The site on this SRPBCC family protein from Skermania posed a problem of mixed chemistry. Aliphatic and aromatic side chains from its helices, strands and loops lay beside charged residues and backbone polar groups, and a binder had to fit that uneven surface while compensating for the water it displaced. All structures and outcomes described here were computed predictions, and none was tested experimentally.

Target sequence: MVEIHVVEVTDAPVEIAFDYVANYENFPKFMYGMSALKPTTPDNTRGLGATFEGGMQLGPVHLKSTVETIEYEENKVLAVDSIKGFDVDMKFKFTPVDEHHAEVDAYVTYRLPGGIAGKALGKTIEPFVKIAVKYSTHELKKQIAEQYEQRKAG

Starting minibinder, 84 residues: SFDSLSKEEQKKVLDRRYDAAILLIAMAIDILKKSKLYREGLNDAYKKINELVSEYPELGSDIDKNIAALKAELKANIEGQAKL

Helix 1 of the four-helix binder supplied most of the starting interface. Each design made one change to the template, meaning the best design up to that point.

The first design carried L70Q in helix 4, where the leucine had rested against target Pro60 and Val61. Predicted binding by this variant trailed far behind that of the template. The binder could no longer be placed reliably, so the glutamine's contacts were unknown. A polar amide was probably a poor substitute for leucine against these nonpolar side chains.

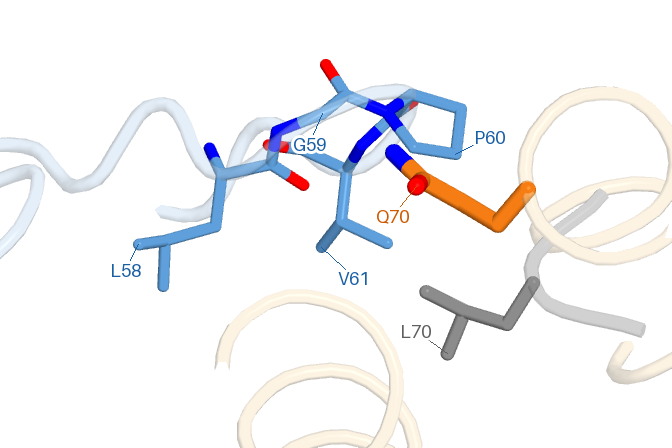
L70Q near target Leu58, Gly59, Pro60 and Val61, with the old side chain gray, the new one orange and target residues blue. Here and below, any dashes link polar atoms that lie close in one sampled model; the description keeps to bonds found in a majority of the models.

Y56L replaced a binder loop tyrosine that had touched target Ile116, Ala117 and Ala120. The predicted outcome was a gain of affinity, and this design became the template. The leucine made no lasting contact with the target, but helix 1 packed differently: binder Leu24, Ile25 and Ile31 gained target Ile125, Leu121 and Phe128, respectively, while binder Leu14, Tyr18 and Asp19 lost target Pro113, Leu121 and Leu63. Removing the ring may have let the nonpolar stretch of helix 1 settle more favorably.

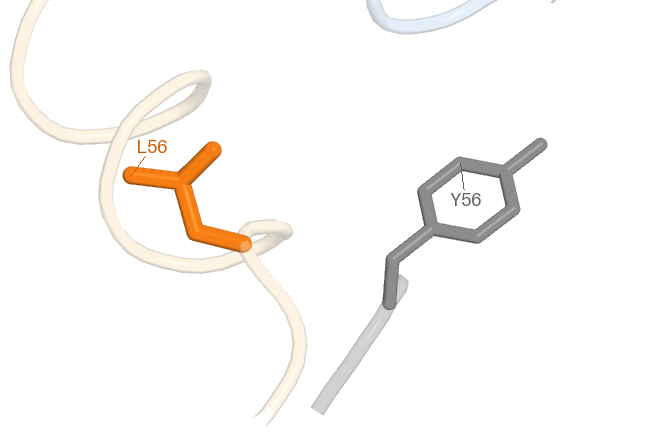
Y56L, with no target residue close enough to be drawn.

A28R put arginine in place of a helix 1 alanine that had faced target Phe128. With this change introduced, binding was expected to weaken greatly. No dependable bound arrangement emerged, plausibly because a long, charged side chain could not fit where a methyl group had met the ring.

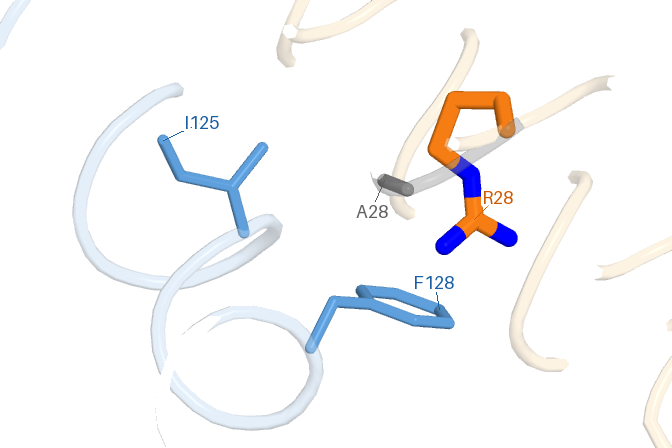
A28R beside target Ile125 and Phe128.

N77A altered a helix 4 asparagine that had no persistent contact with the target. In this variant, the modelled association was stronger than in the template, and the change was carried forward alongside Y56L. The alanine also stayed off the target, and binder Met27 lost its contact with target Leu58. The contacts did not explain the gain, although alanine's greater helix propensity may have steadied helix 4.

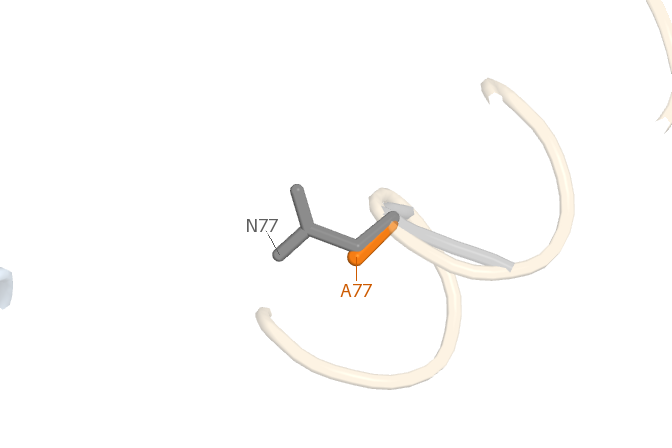
N77A, with no target residue within drawing range.

L32E placed glutamate at a helix 1 position where leucine had leaned on target Phe128. Under this change, computed affinity moved sharply downward. The binder's position became uncertain, and the likely cost was the exchange of hydrophobic cover on the ring for a carboxylate that prefers water.

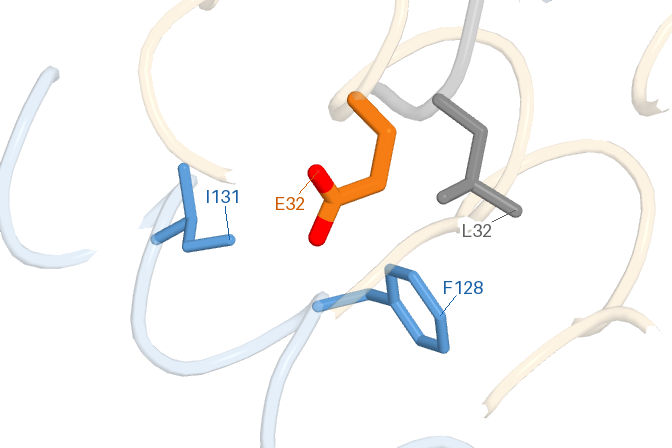
L32E beside target Phe128 and Ile131.

N66W enlarged a helix 4 asparagine that had touched target Val61. Predicted binding fell far short of the template's, and no reliable complex was obtained. Although valine is a nonpolar partner, the indole may have been too bulky for the space beside it.

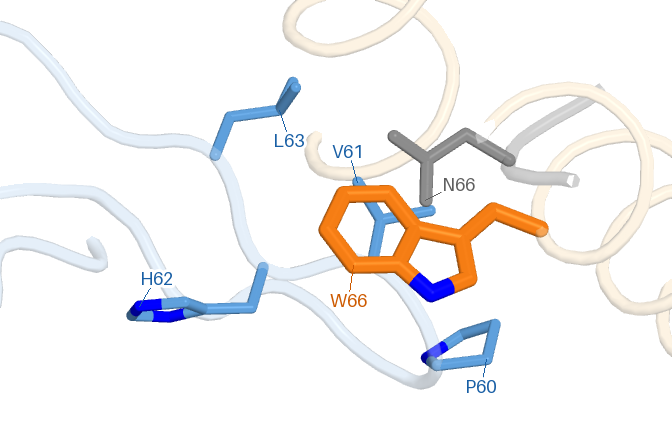
N66W near target Pro60, Val61, His62 and Leu63.

M27V shortened a helix 1 methionine that had reached target Tyr32, Val129 and Ala132. The predicted result was a large loss of affinity, with no well-defined binding geometry. Valine probably could not span the distance covered by flexible methionine, and its branching next to the backbone is also less suited to a helix.

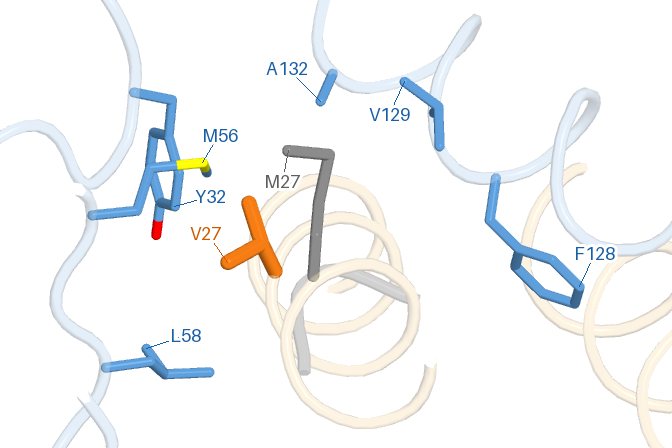
M27V among target Tyr32, Met56, Leu58, Phe128, Val129 and Ala132.

I31W exchanged a helix 1 isoleucine that had sat against target Tyr32, Phe128 and Ile131. With tryptophan introduced, binding was predicted to weaken. The indole kept target Ile131 but met Ala132 and Tyr135 in place of Tyr32 and Phe128. Binder Lys34 gained a hydrogen bond to target Tyr32, while binder Asp30 lost target Leu58. The larger ring seemed to be accommodated at the expense of the original fit.

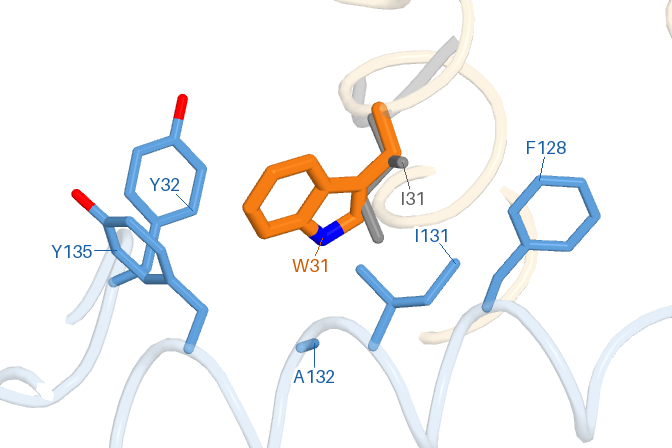
I31W among target Tyr32, Phe128, Ile131, Ala132 and Tyr135.

A26E changed a helix 1 alanine lodged against target Leu58 and Val61. In this variant, the modelled association was much weaker than in the template. The binder found no convincing placement, probably because glutamate brought both bulk and charge into a close hydrophobic contact.

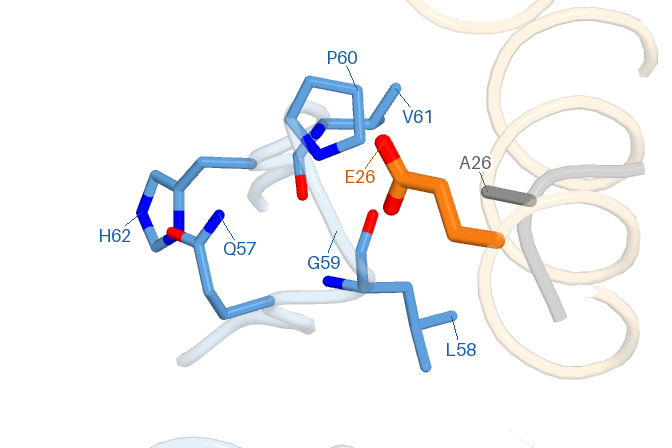
A26E beside the target segment from Gln57 to His62, including Leu58 and Val61.

A28V returned to the binder alanine facing target Phe128, this time with a nonpolar replacement. Under this change, predicted affinity dropped steeply. The valine still touched the ring, while binder Ile31 shifted from target Ile131 to Ala132. Taken with A28R, this suggested that the position had little room for a larger side chain, whether charged or hydrophobic.

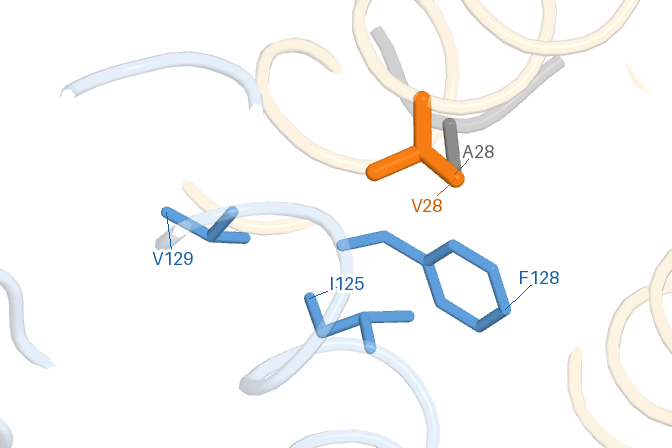
A28V near target Ile125, Phe128 and Val129.

R16L replaced a helix 1 arginine that had formed hydrogen bonds to target Ser82 and to the backbone of Ser82 and Gly85. It had also lain along target Ile83, Lys84, Gly85 and Asp87, engaging the last through a salt bridge and a hydrogen bond between backbones. Computed binding by the variant lagged far behind that of the template, and the complex was poorly defined. Leucine has neither charge nor side-chain hydrogen bond donors, so most of this polar network was presumably lost.

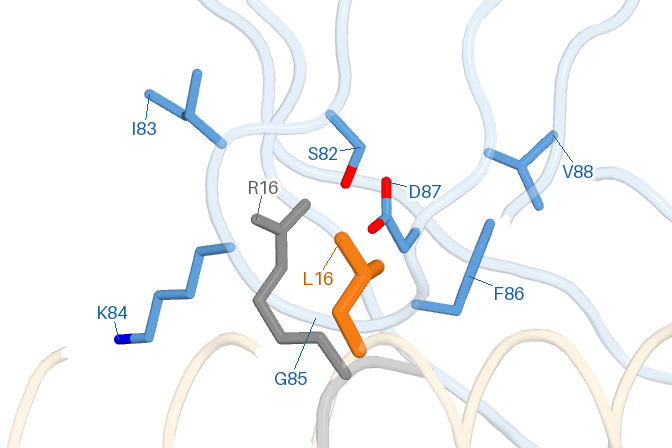
R16L alongside the target segment from Ser82 to Val88, including Gly85 and Asp87.

E73K reversed the charge of a helix 4 glutamate that had contacted target Pro60. The predicted outcome was a large loss of affinity, without a trustworthy bound structure. A contact with proline did not account for this, though the reversal may have upset the charge balance within the binder.

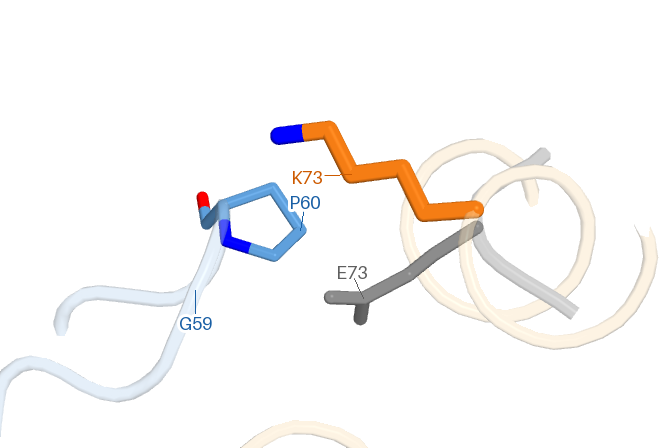
E73K near target Gly59 and Pro60.

Y18E substituted glutamate for a helix 1 tyrosine that had rested on target Pro113. With this change in place, binding was expected to become far weaker. The glutamate only grazed the proline, which binder Ala21 now touched, and binder Ile22 lost target Val61. Aromatic rings pack well against proline, and a carboxylate probably offered no equivalent surface.

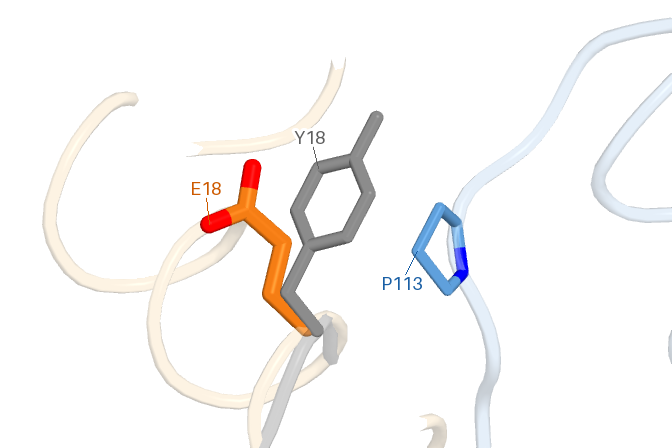
Y18E beside target Pro113.

L32A trimmed the binder leucine next to target Phe128 down to a methyl group. In this variant, the computed association was far weaker than in the template, and the binder's placement was unresolved. Because alanine added no charge, this result and L32E together pointed to loss of the leucine's hydrophobic bulk, whether it served the interface or the binder's own fold.

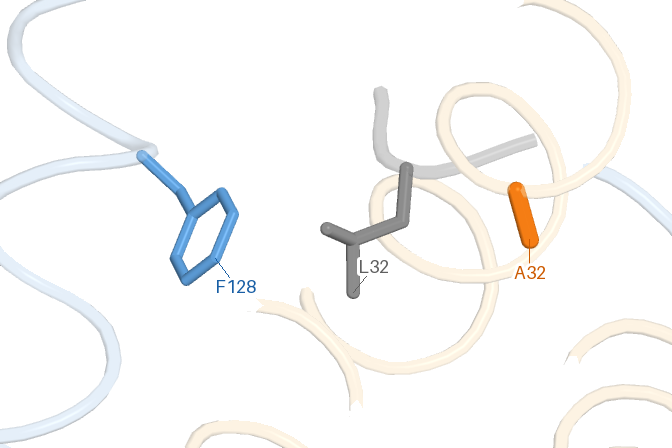
L32A beside target Phe128.

I25E changed a helix 1 isoleucine that had met target Leu121. Under this change, modelled affinity fell markedly, and no credible complex remained from which to read contacts. The likely penalty was that of stripping water from a carboxylate against a nonpolar face of the target.

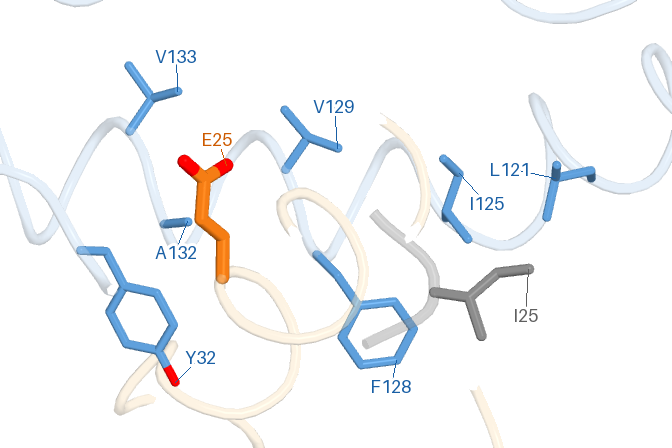
I25E with nearby target residues, including Leu121, Ile125, Phe128 and Val129.

A45T altered a binder loop alanine that had no stable target contact in the template. Predicted binding by the variant resembled that of the template, and the change was not kept. The threonine reached target Phe128, and binder Met27 regained target Leu58, but these additions apparently brought little net benefit.

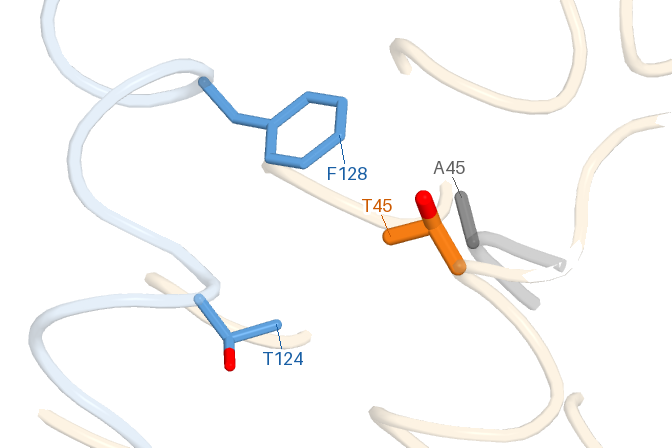
A45T near target Thr124 and Phe128.

K71E reversed the charge of a helix 4 lysine that had made no sustained contact with the target. The predicted outcome was a large gain of affinity, and the change joined Y56L and N77A in the template. The glutamate did not engage the target either. However, binder Met27, Ile31 and Lys48 gained target Leu58, Ala132 and Tyr135, respectively, while binder Ile22 lost target Val61. Binder Leu52 left target Ala120 and Leu121 and now lay near Tyr135. This suggested that helix 2 had been repositioned, perhaps through altered charge interactions within the binder, although the contacts did not establish a cause.

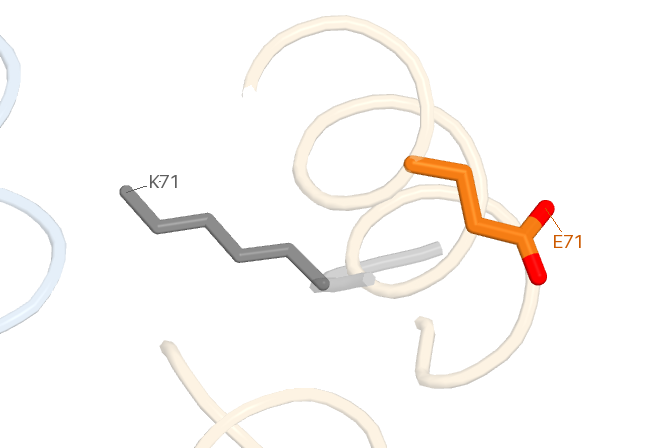
K71E, with no target residue near enough to be shown.

L52F introduced a ring in helix 2, where the leucine had been in contact with target Ile131, Lys134 and Tyr135. With this change, binding was expected to stay about the same, and the template was retained. Phenylalanine touched the same residues, suggesting that either hydrophobic side chain covered this patch adequately.

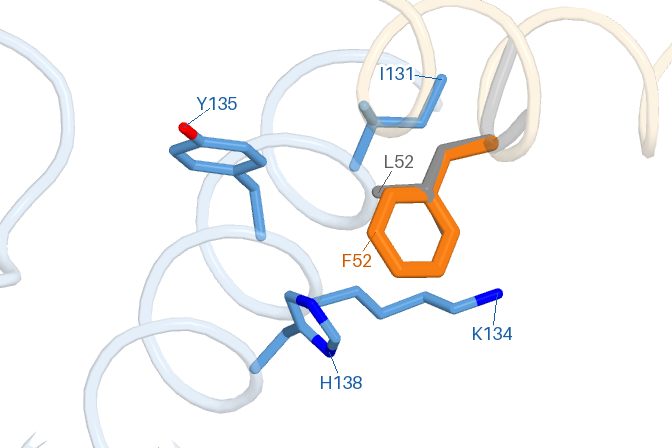
L52F near target Ile131, Lys134, Tyr135 and His138.

A20G removed a helix 1 methyl group that had touched target Asp87. Under this change, predicted affinity hardly moved, and the template again stood. The glycine only brushed target Phe86, and binder Arg16 lost its packing against target Gly85 and its backbone hydrogen bond with Asp87. The methyl group and these particular contacts therefore appeared dispensable.

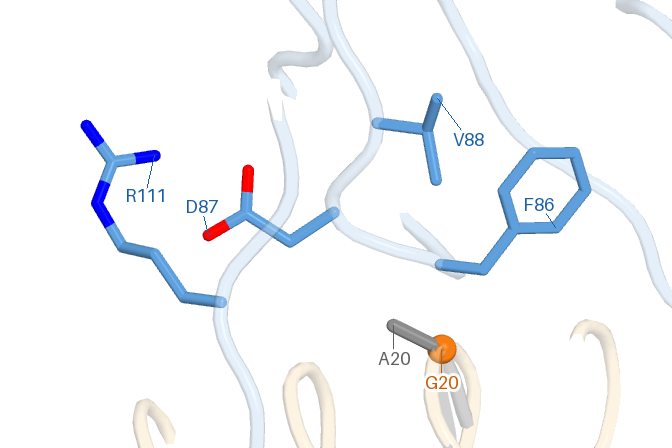
A20G near target Phe86, Asp87, Val88 and Arg111.

The best design overall combined Y56L, N77A and K71E. Its interface was modelled with confidence, and it was predicted to bind far better than the starting design.

Final sequence: SFDSLSKEEQKKVLDRRYDAAILLIAMAIDILKKSKLYREGLNDAYKKINELVSELPELGSDIDKNIAALEAELKAAIEGQAKL

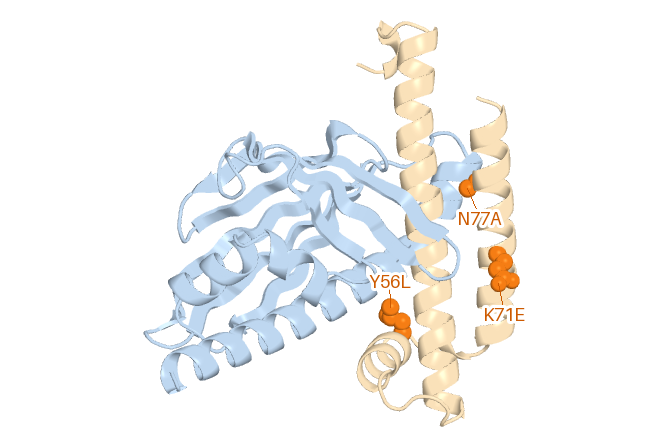
The whole final complex, with the target pale blue, the binder pale orange and the side chains changed by Y56L, N77A and K71E as orange spheres.

Taken together, the predictions favored a binder whose first helix paired a polar anchor with a closely fitted hydrophobic face. The anchor was binder Arg16, hydrogen bonded along the target segment from Ser82 to Asp87, with the aromatic binder Tyr18 nearby on target Pro113. The hydrophobic face called for aliphatic side chains at binder positions 25, 31 and 32 and a long, flexible one at 27, together covering target Tyr32, Leu58, Leu121, Phe128, Val129, Ile131 and Ala132. Alanine was preferred at binder positions 26 and 28, where the target came close. Binder Leu23 and Leu24 added further nonpolar packing but were never varied.

Away from that face, the predictions favored leucine, glutamate and alanine at binder positions 56, 71 and 77, none of which held a direct target contact, and were indifferent to the changes tried at 20, 45 and 52. They disfavored L70Q, N66W and E73K in helix 4, although these were tested while that helix still lay by target Pro60 and Val61. On helix 1, the changes to avoid were adding charge to the hydrophobic face, enlarging its closely packed alanines or Ile31, shortening Met27 or Leu32, and giving up the Tyr18 ring or the Arg16 anchor.